The binder covers a largely helical surface of an amidohydrolase from Planctomycetota, a patch where aromatic and methionine side chains lie among charged and polar ones. The target sequence may represent just one domain of the enzyme.

Target: MTITEKMAEVDDLLTHVWMVRTFLKHSEEAEEDEDLQKVHRMLYDYMHTLGVFWDKRDAEGYIGQASRKWHRLRNAKDQFVELQPEISTHMNFQMARRSLEQAVDKIGRLLGTVS

Starting design, a 65-residue minibinder: MEEEIKELEEQIKKLIEEVAEDPEEREKAERVLKSIPKEYEDPEEDIPQLIFFLALLKQIKEKQQ

Backbone model:
Amino acid sequence: MTITEKMAEVDDLLTHVWMVRTFLKHSEEAEEDEDLQKVHRMLYDYMHTLGVFWDKRDAEGYIGQASRKWHRLRNAKDQFVELQPEISTHMNFQMARRSLEQAVDKIGRLLGTVS
Amino acid sequence: MEEEIKELEEQIKKLIEEVAEDPEEREKAERVLKSIPKEYEDPEEDIPQLIFFLALLKQIKEKQQ
Repeated sequence: MTITEKMAEVDDLLTHVWMVRTFLKHSEEAEEDEDLQKVHRMLYDYMHTLGVFWDKRDAEGYIGQASRKWHRLRNAKDQFVELQPEISTHMNFQMARRSLEQAVDKIGRLLGTVS
Repeated sequence: MEEEIKELEEQIKKLIEEVAEDPEEREKAERVLKSIPKEYEDPEEDIPQLIFFLALLKQIKEKQQ
């Protein structure tokens, strides 16, 4: 897999992270919970740091930054996984958790193969 | 099951057109819709994710009113 192909695949997975962030930002639960607000801000920040590299199609820069900040994305995911059953058992929150877990885990595996 | 997925996808496409406020958000929403069958490959997993995405778009539309 070329580094350009890896950038494209990571960025496709980040659209699912975007979906979950958007869900949380618009949720009533996040309006009243500072921990959920922190989660969706952390998701936004991770994606935002990559935008300049994506616009330039700078694959080395994109993957380098995604790797350097990976622990922040993982931490946001881990925090949401802990919060979700305490905040809401509604199917939308369960699906958001599942989507985020799968996307972040796949991103982590792709980044783990970059030297 | 294929017919149900197609109906969900058509509803989602219509809502994206209604709620996306700029081209960047439209592109991201369209990429999500395109990638759900690719990422899950199991129709039983595709349907719950499509329902979730549809519910999200409906919530955004409601808040815009």

The binder's second helix runs along target D11, T15 and W18, while its third lies against target M19, F23, H26 and M95. Each round makes replacements in the binder and compares the variant with the baseline, the best design so far. All structures and effects here come from calculation, and none from experiment.

## Round 1: R31K+A55Y

Binder R31 forms salt bridges with target D11 and D12, hydrogen-bonds to the D11 backbone and rests against T15. Binder A55 only grazes target N92. The variant underperforms badly in silico.

K31 keeps D12 and T15 but loses D11, while Y55 leans on N92. Lysine preserves the charge but lacks arginine's broad, hydrogen-bonding guanidinium group, which may explain the loss, although the bulky tyrosine could contribute. The starting design remains the baseline.

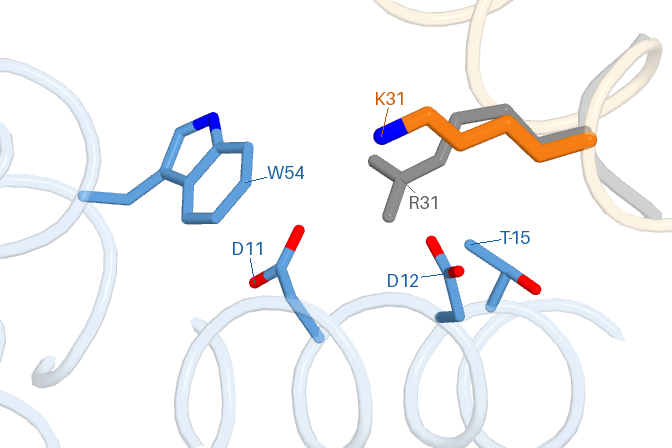
R31K near target D11, D12 and T15, with the old side chain gray, the new one orange and target residues blue. Only one of the repeated predictions is pictured each time, with dashes for its possible hydrogen bonds; the text follows the consensus of the predictions, so the two can differ.

## Round 2: A29L+E39A

Binder A29 touches target W18, and binder E39 holds target K106 through a salt bridge and a backbone hydrogen bond. Computed binding goes down.

L29 still meets W18. A39 keeps the backbone bond and touches target H16, but cannot pair with a charge. Elsewhere, new contacts form with target T15, H16 and S99, while binder Q59 loses its bond to target H26. The missing salt bridge is a plausible cost, and the pair is dropped.

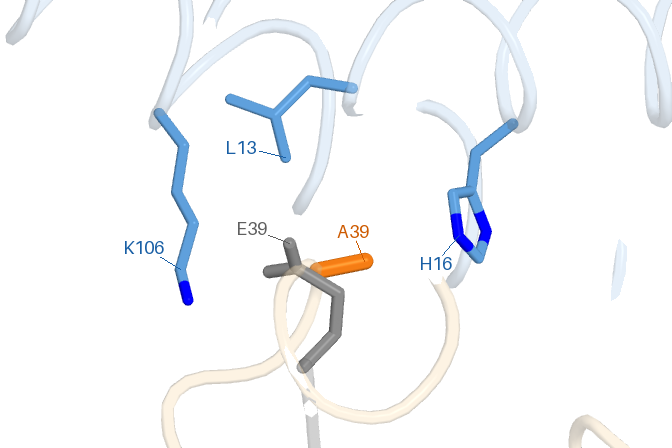
E39A with target L13, H16 and K106.

## Round 3: V32M+I51F

Binder V32 nestles among target T15, W18 and M19, whereas binder I51 has no consistent partner. This pair comes out far behind in the prediction.

The model cannot place the binder reliably, so there are no new contacts to interpret. A long methionine may overfill the space that suits a compact valine, though the phenylalanine could also be responsible.

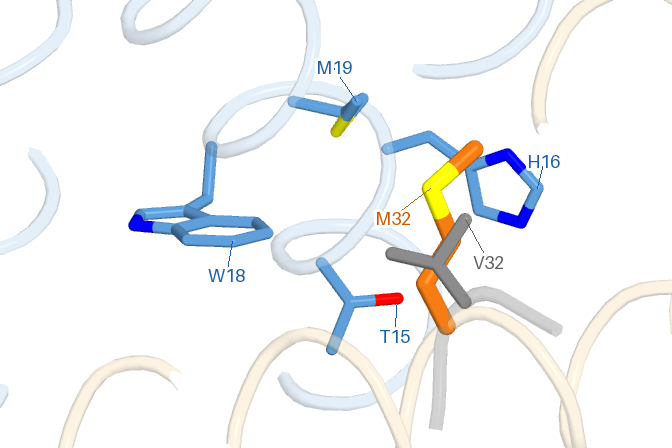
V32M among target T15, H16, W18 and M19.

## Round 4: K38R+K63S

Binder K38 brushes target D12. Binder K63 lies against target H26 and hydrogen-bonds to its backbone. Computed binding holds about level.

R38 gains a salt bridge with D12, while the short S63 nearly loses H26. The gain and loss may cancel, or both may matter little. Neither replacement is kept.

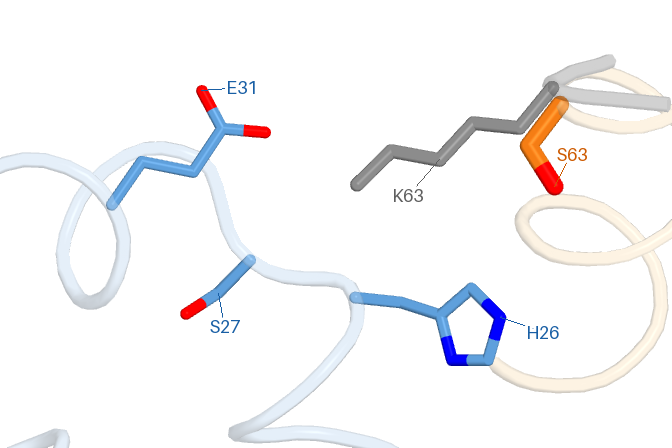
K63S beside target H26, S27 and E31.

## Round 5: E39N+L56Y

Binder E39 pairs with target K106, and binder L56 sits against target T22 and F23. In silico, the variant underperforms by a wide margin.

No dependable binding arrangement emerges. Asparagine removes the negative charge facing K106, and tyrosine brings a large ring with a hydroxyl into a mostly nonpolar contact. Either could unsettle the complex.

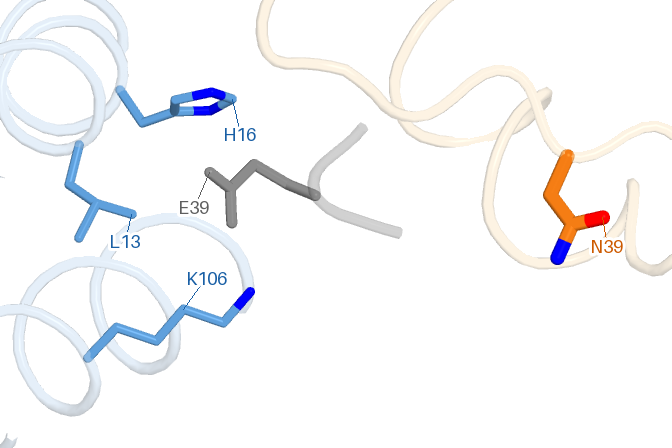
E39N, overlaid on the baseline pose, with target L13, H16 and K106.

## Round 6: E25L+K28R

Both positions face target W18, which binder E25 skims and binder K28 lies against. Computed binding goes down sharply.

L25 and R28 both contact the tryptophan, and binder L56 reaches target M19, but binder A29 loses W18. These modest shifts do not explain so large a drop. More contact with an aromatic ring is evidently no guarantee of a better prediction.

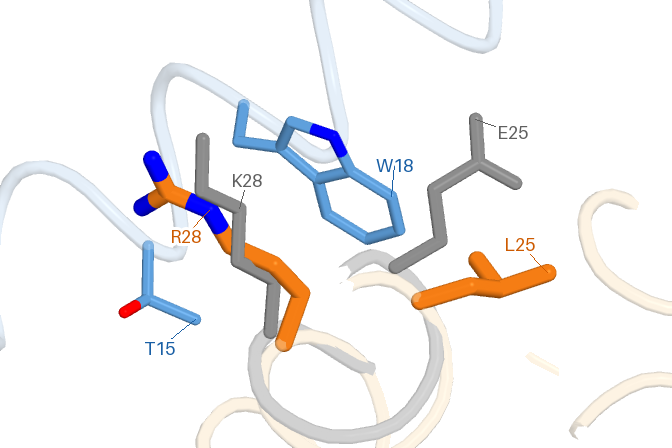
K28R and E25L beside target T15 and W18.

## Round 7: L56I+K63H

Binder L56 contacts target T22 and F23, and binder K63 both touches and hydrogen-bonds to target H26. The prediction puts this variant behind the baseline.

I56 keeps F23 but trades T22 for M19, and H63 touches H26 without the hydrogen bond. Since round 4 gives up that bond at no net cost, suspicion falls on isoleucine, whose branch near the backbone may fit less well than leucine's.

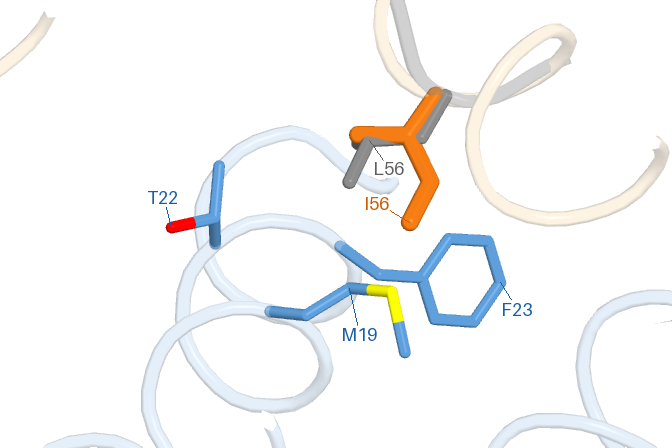
L56I against target M19, T22 and F23.

## Round 8: R31L+V32S

Binder R31 engages target D11, D12 and T15, and its neighbor V32 fills the space by target T15, W18 and M19. The variant underperforms severely in silico.

Its position on the target is uncertain. The replacements put a nonpolar side chain opposite the aspartates and a small polar one in a hydrophobic site, so both are likely mismatches.

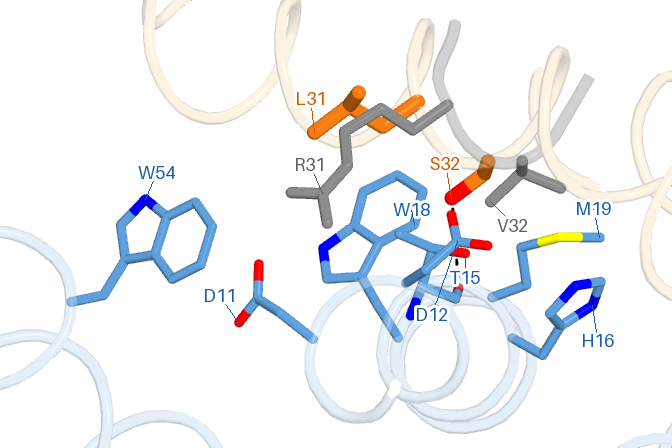
V32S and R31L with target D11, D12, T15, W18 and M19.

## Round 9: A55M+L56A

Binder A55 scarcely reaches target N92, while binder L56 covers target T22 and F23. Moving the bulk from one position to its neighbor makes computed binding go down.

M55 contacts N92, and A56 retains only F23. Binder I60 picks up T22, and new hydrogen bonds form to target Q102 and the F23 backbone. These apparently fail to replace the leucine's hydrophobic surface, though methionine may also suit the polar N92 poorly.

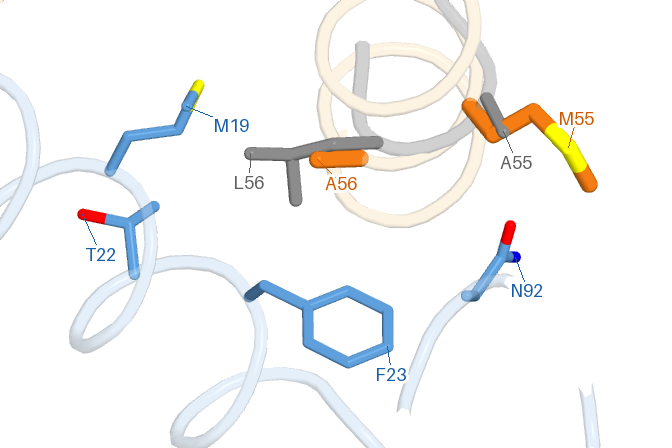
L56A and A55M near target M19, T22, F23 and N92.

## Round 10: A29I+R31Q

Binder A29 sits against target W18, and binder R31 bridges target D11 and D12. In the prediction, the pair finishes well behind.

The model finds no convincing placement. Glutamine can hydrogen-bond but cannot form salt bridges, and isoleucine may crowd W18. Every R31 replacement so far has fared poorly, which suggests that arginine matters, although each came with a second change.

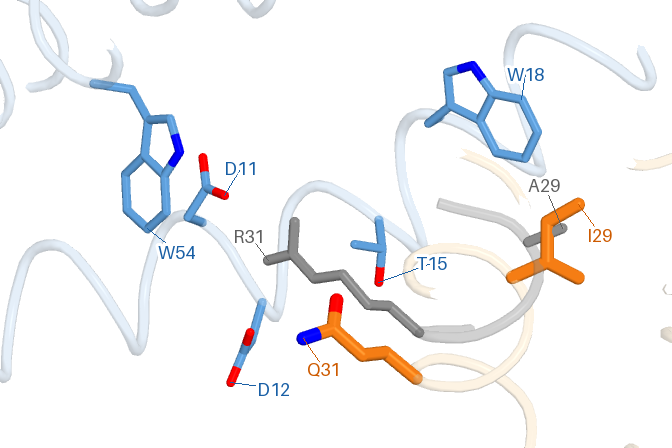
R31Q and A29I near target D11, D12, T15 and W18.

## Round 11: F52W+L56F

Binder F52 is surrounded by target M19, F23, N92, M95 and A96, and binder L56 adjoins it at target T22 and F23. Computed binding goes down steeply.

The complex can no longer be modelled with confidence. Both replacements preserve hydrophobicity while adding volume, so overcrowding is a reasonable inference. As in round 5, a variant with a ring at position 56 fails to settle.

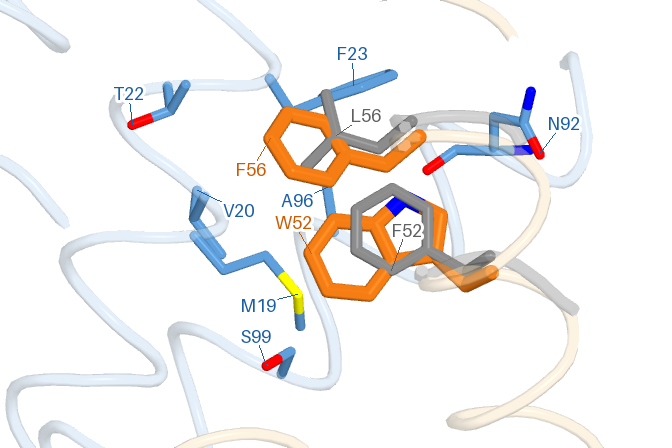
F52W and L56F among target M19, T22, F23, N92 and A96.

## Round 12: K28W+F53Y

Binder K28 lies along target W18, and binder F53 touches target M19. The baseline greatly outperforms this variant in silico.

No trustworthy pose is found. Tryptophan may be too bulky beside W18, or the tyrosine hydroxyl may lack a partner in its nonpolar surroundings. The two possibilities cannot be separated.

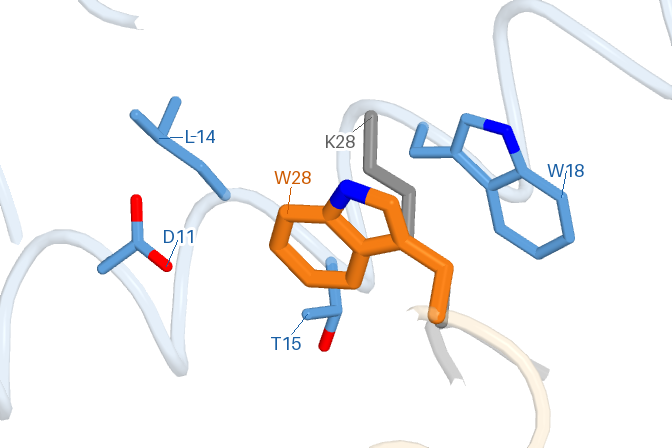
K28W, superimposed on the baseline pose, with target D11, L14, T15 and W18.

## Round 13: K28I+K63Y

These binder lysines sit at opposite ends of the interface, K28 against target W18 and K63 against target H26. The variant comes out a long way behind in the prediction.

Its docking is unresolved, leaving no contacts to explain the result. Each replacement exchanges a flexible, charged side chain for a stiffer, uncharged one, and either might fit poorly.

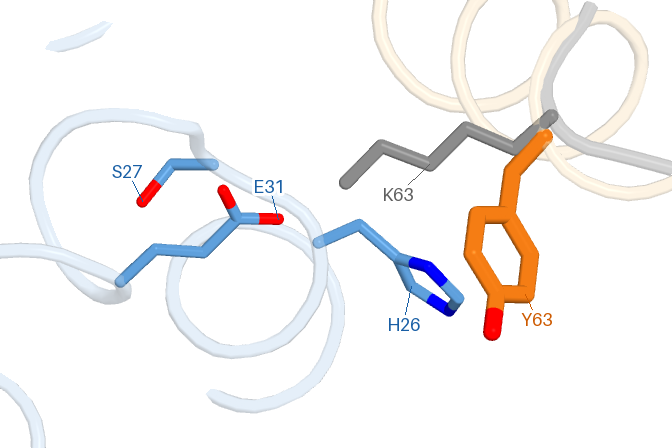
K63Y, laid over the baseline pose, with target H26, S27 and E31.

## Round 14: P48K+Q59M

Binder P48 makes only glancing contact with target M95, and binder Q59 hydrogen-bonds to the backbone of target H26. Computed binding goes up substantially.

K48 now lies against M95, and M59 spreads across target F23 and H26. Binder L56 also reaches target M19, and binder E39 gains a backbone hydrogen bond to target Q102. Methionine probably suits the two rings better than glutamine does, while removing proline may steady the third helix. Credit belongs to the pair, which enters the new baseline.

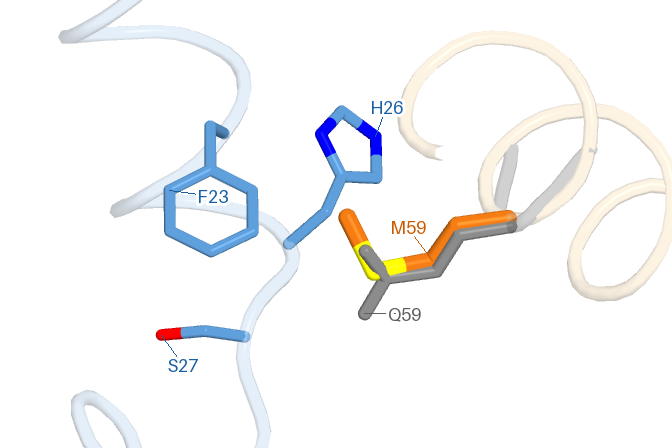
Q59M beside target F23, H26 and S27.

## Round 15: E45I+K63A

Binder E45 touches target R98 and forms a salt bridge with it, while binder K63 holds target H26. The variant runs about even with the new baseline in silico.

I45 keeps contact with R98 without the charge, and A63 all but lets go of H26. Binder K48 reaches target M91, and binder E39 gains a hydrogen bond to target Q102 while losing its backbone bond to K106. Neither the R98 salt bridge nor the K63 hydrogen bond seems essential. The baseline stands.

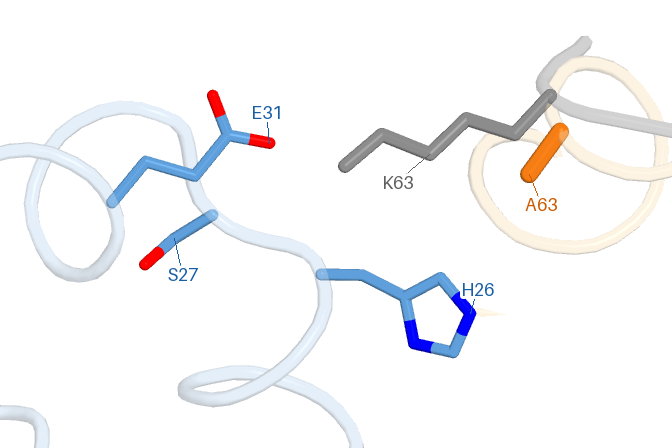
K63A near target H26, S27 and E31.

## Round 16: K28I+I60L

Binder K28 contacts target W18, and binder I60 contacts target H26. Computed binding is essentially unchanged.

I28 adds target T15 and L60 adds target T22, but the extra contact brings no clear benefit, and neither is retained. Because I28 is tolerated here, K63Y becomes the likelier cause of the drop in round 13, though the baselines differ.

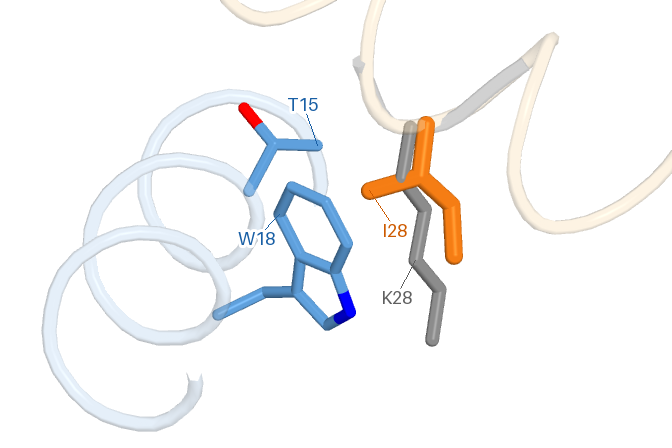
K28I against target T15 and W18.

## Round 17: E45I+A55N

Binder E45 pairs with target R98, and binder A55 sits at the edge of reach of target N92. This variant comes out ahead in the prediction.

I45 rests against R98, while N55 both touches N92 and hydrogen-bonds to it. Binder I51 now meets target M91, and binder E39 gains a hydrogen bond to target Q102. Asparagine offers N92 a matching amide, which the tyrosine and methionine tried earlier lack. That may explain the gain, although round 15 tests E45I only alongside K63A and so cannot isolate it. Both replacements join the baseline.

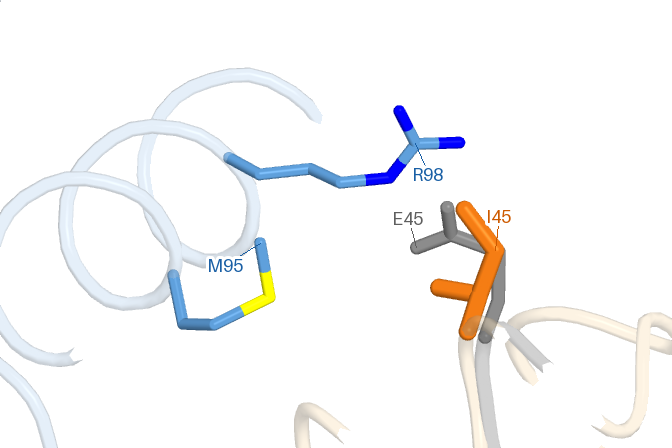
E45I with target M95 and R98.

## Round 18: K28I+I60L

The pair from round 16 returns on the updated baseline, where binder K28 still touches target W18 and binder I60 touches target H26. The prediction again shows about a tie.

Once more, I28 extends to target T15 and L60 to target T22. Both positions appear to accept these aliphatic side chains without net benefit, and the baseline is kept.

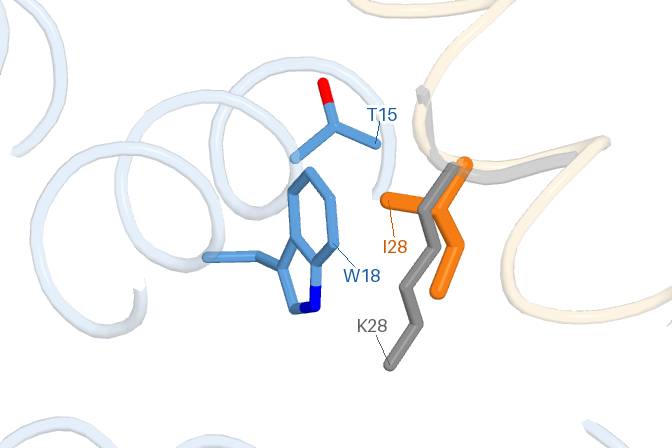
K28I next to target T15 and W18.

## The resulting design

The best design is the round 17 variant, carrying E45I+P48K+A55N+Q59M, all in the third helix. It far outperforms the starting design in silico, and its interface is predicted with confidence.

Final sequence: MEEEIKELEEQIKKLIEEVAEDPEEREKAERVLKSIPKEYEDPEIDIKQLIFFLNLLKMIKEKQQ

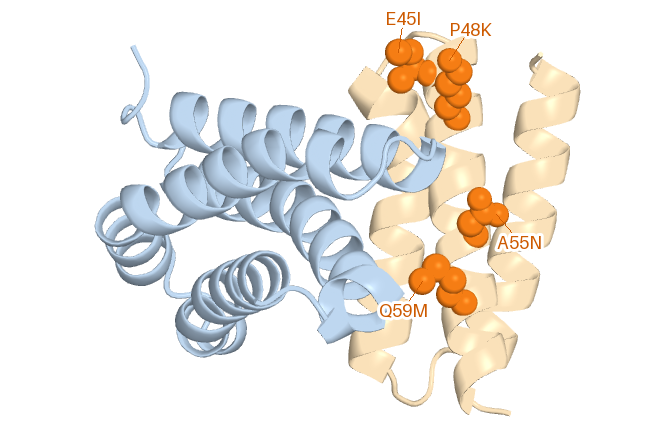
The whole final complex, with the target pale blue, the binder pale orange and side chains that differ from the start as orange spheres.

## What this target wants from a binder

The predictions favor a closely fitted hydrophobic center, with binder V32 among target T15, W18 and M19, F52 between target M19, F23 and M95, F53 on M19, and L56 across M19, T22 and F23. Around it, they favor arginine at binder position 31 for target D11 and D12, and glutamate at 39 for target K106 and Q102.

The predicted gains come with methionine at 59 over target F23 and H26 together with lysine at 48 against M95, and with asparagine at 55 facing target N92 together with isoleucine at 45 against R98. Since all replacements come in pairs, these individual preferences remain inferences.

The predictions argue against enlarging or shrinking the central side chains, enlarging A29, and removing the charges at 31 and 39. Positions 28, 60 and 63 allow some variation, but aromatic replacements at 28 and 63 appear only in variants with weaker computed binding.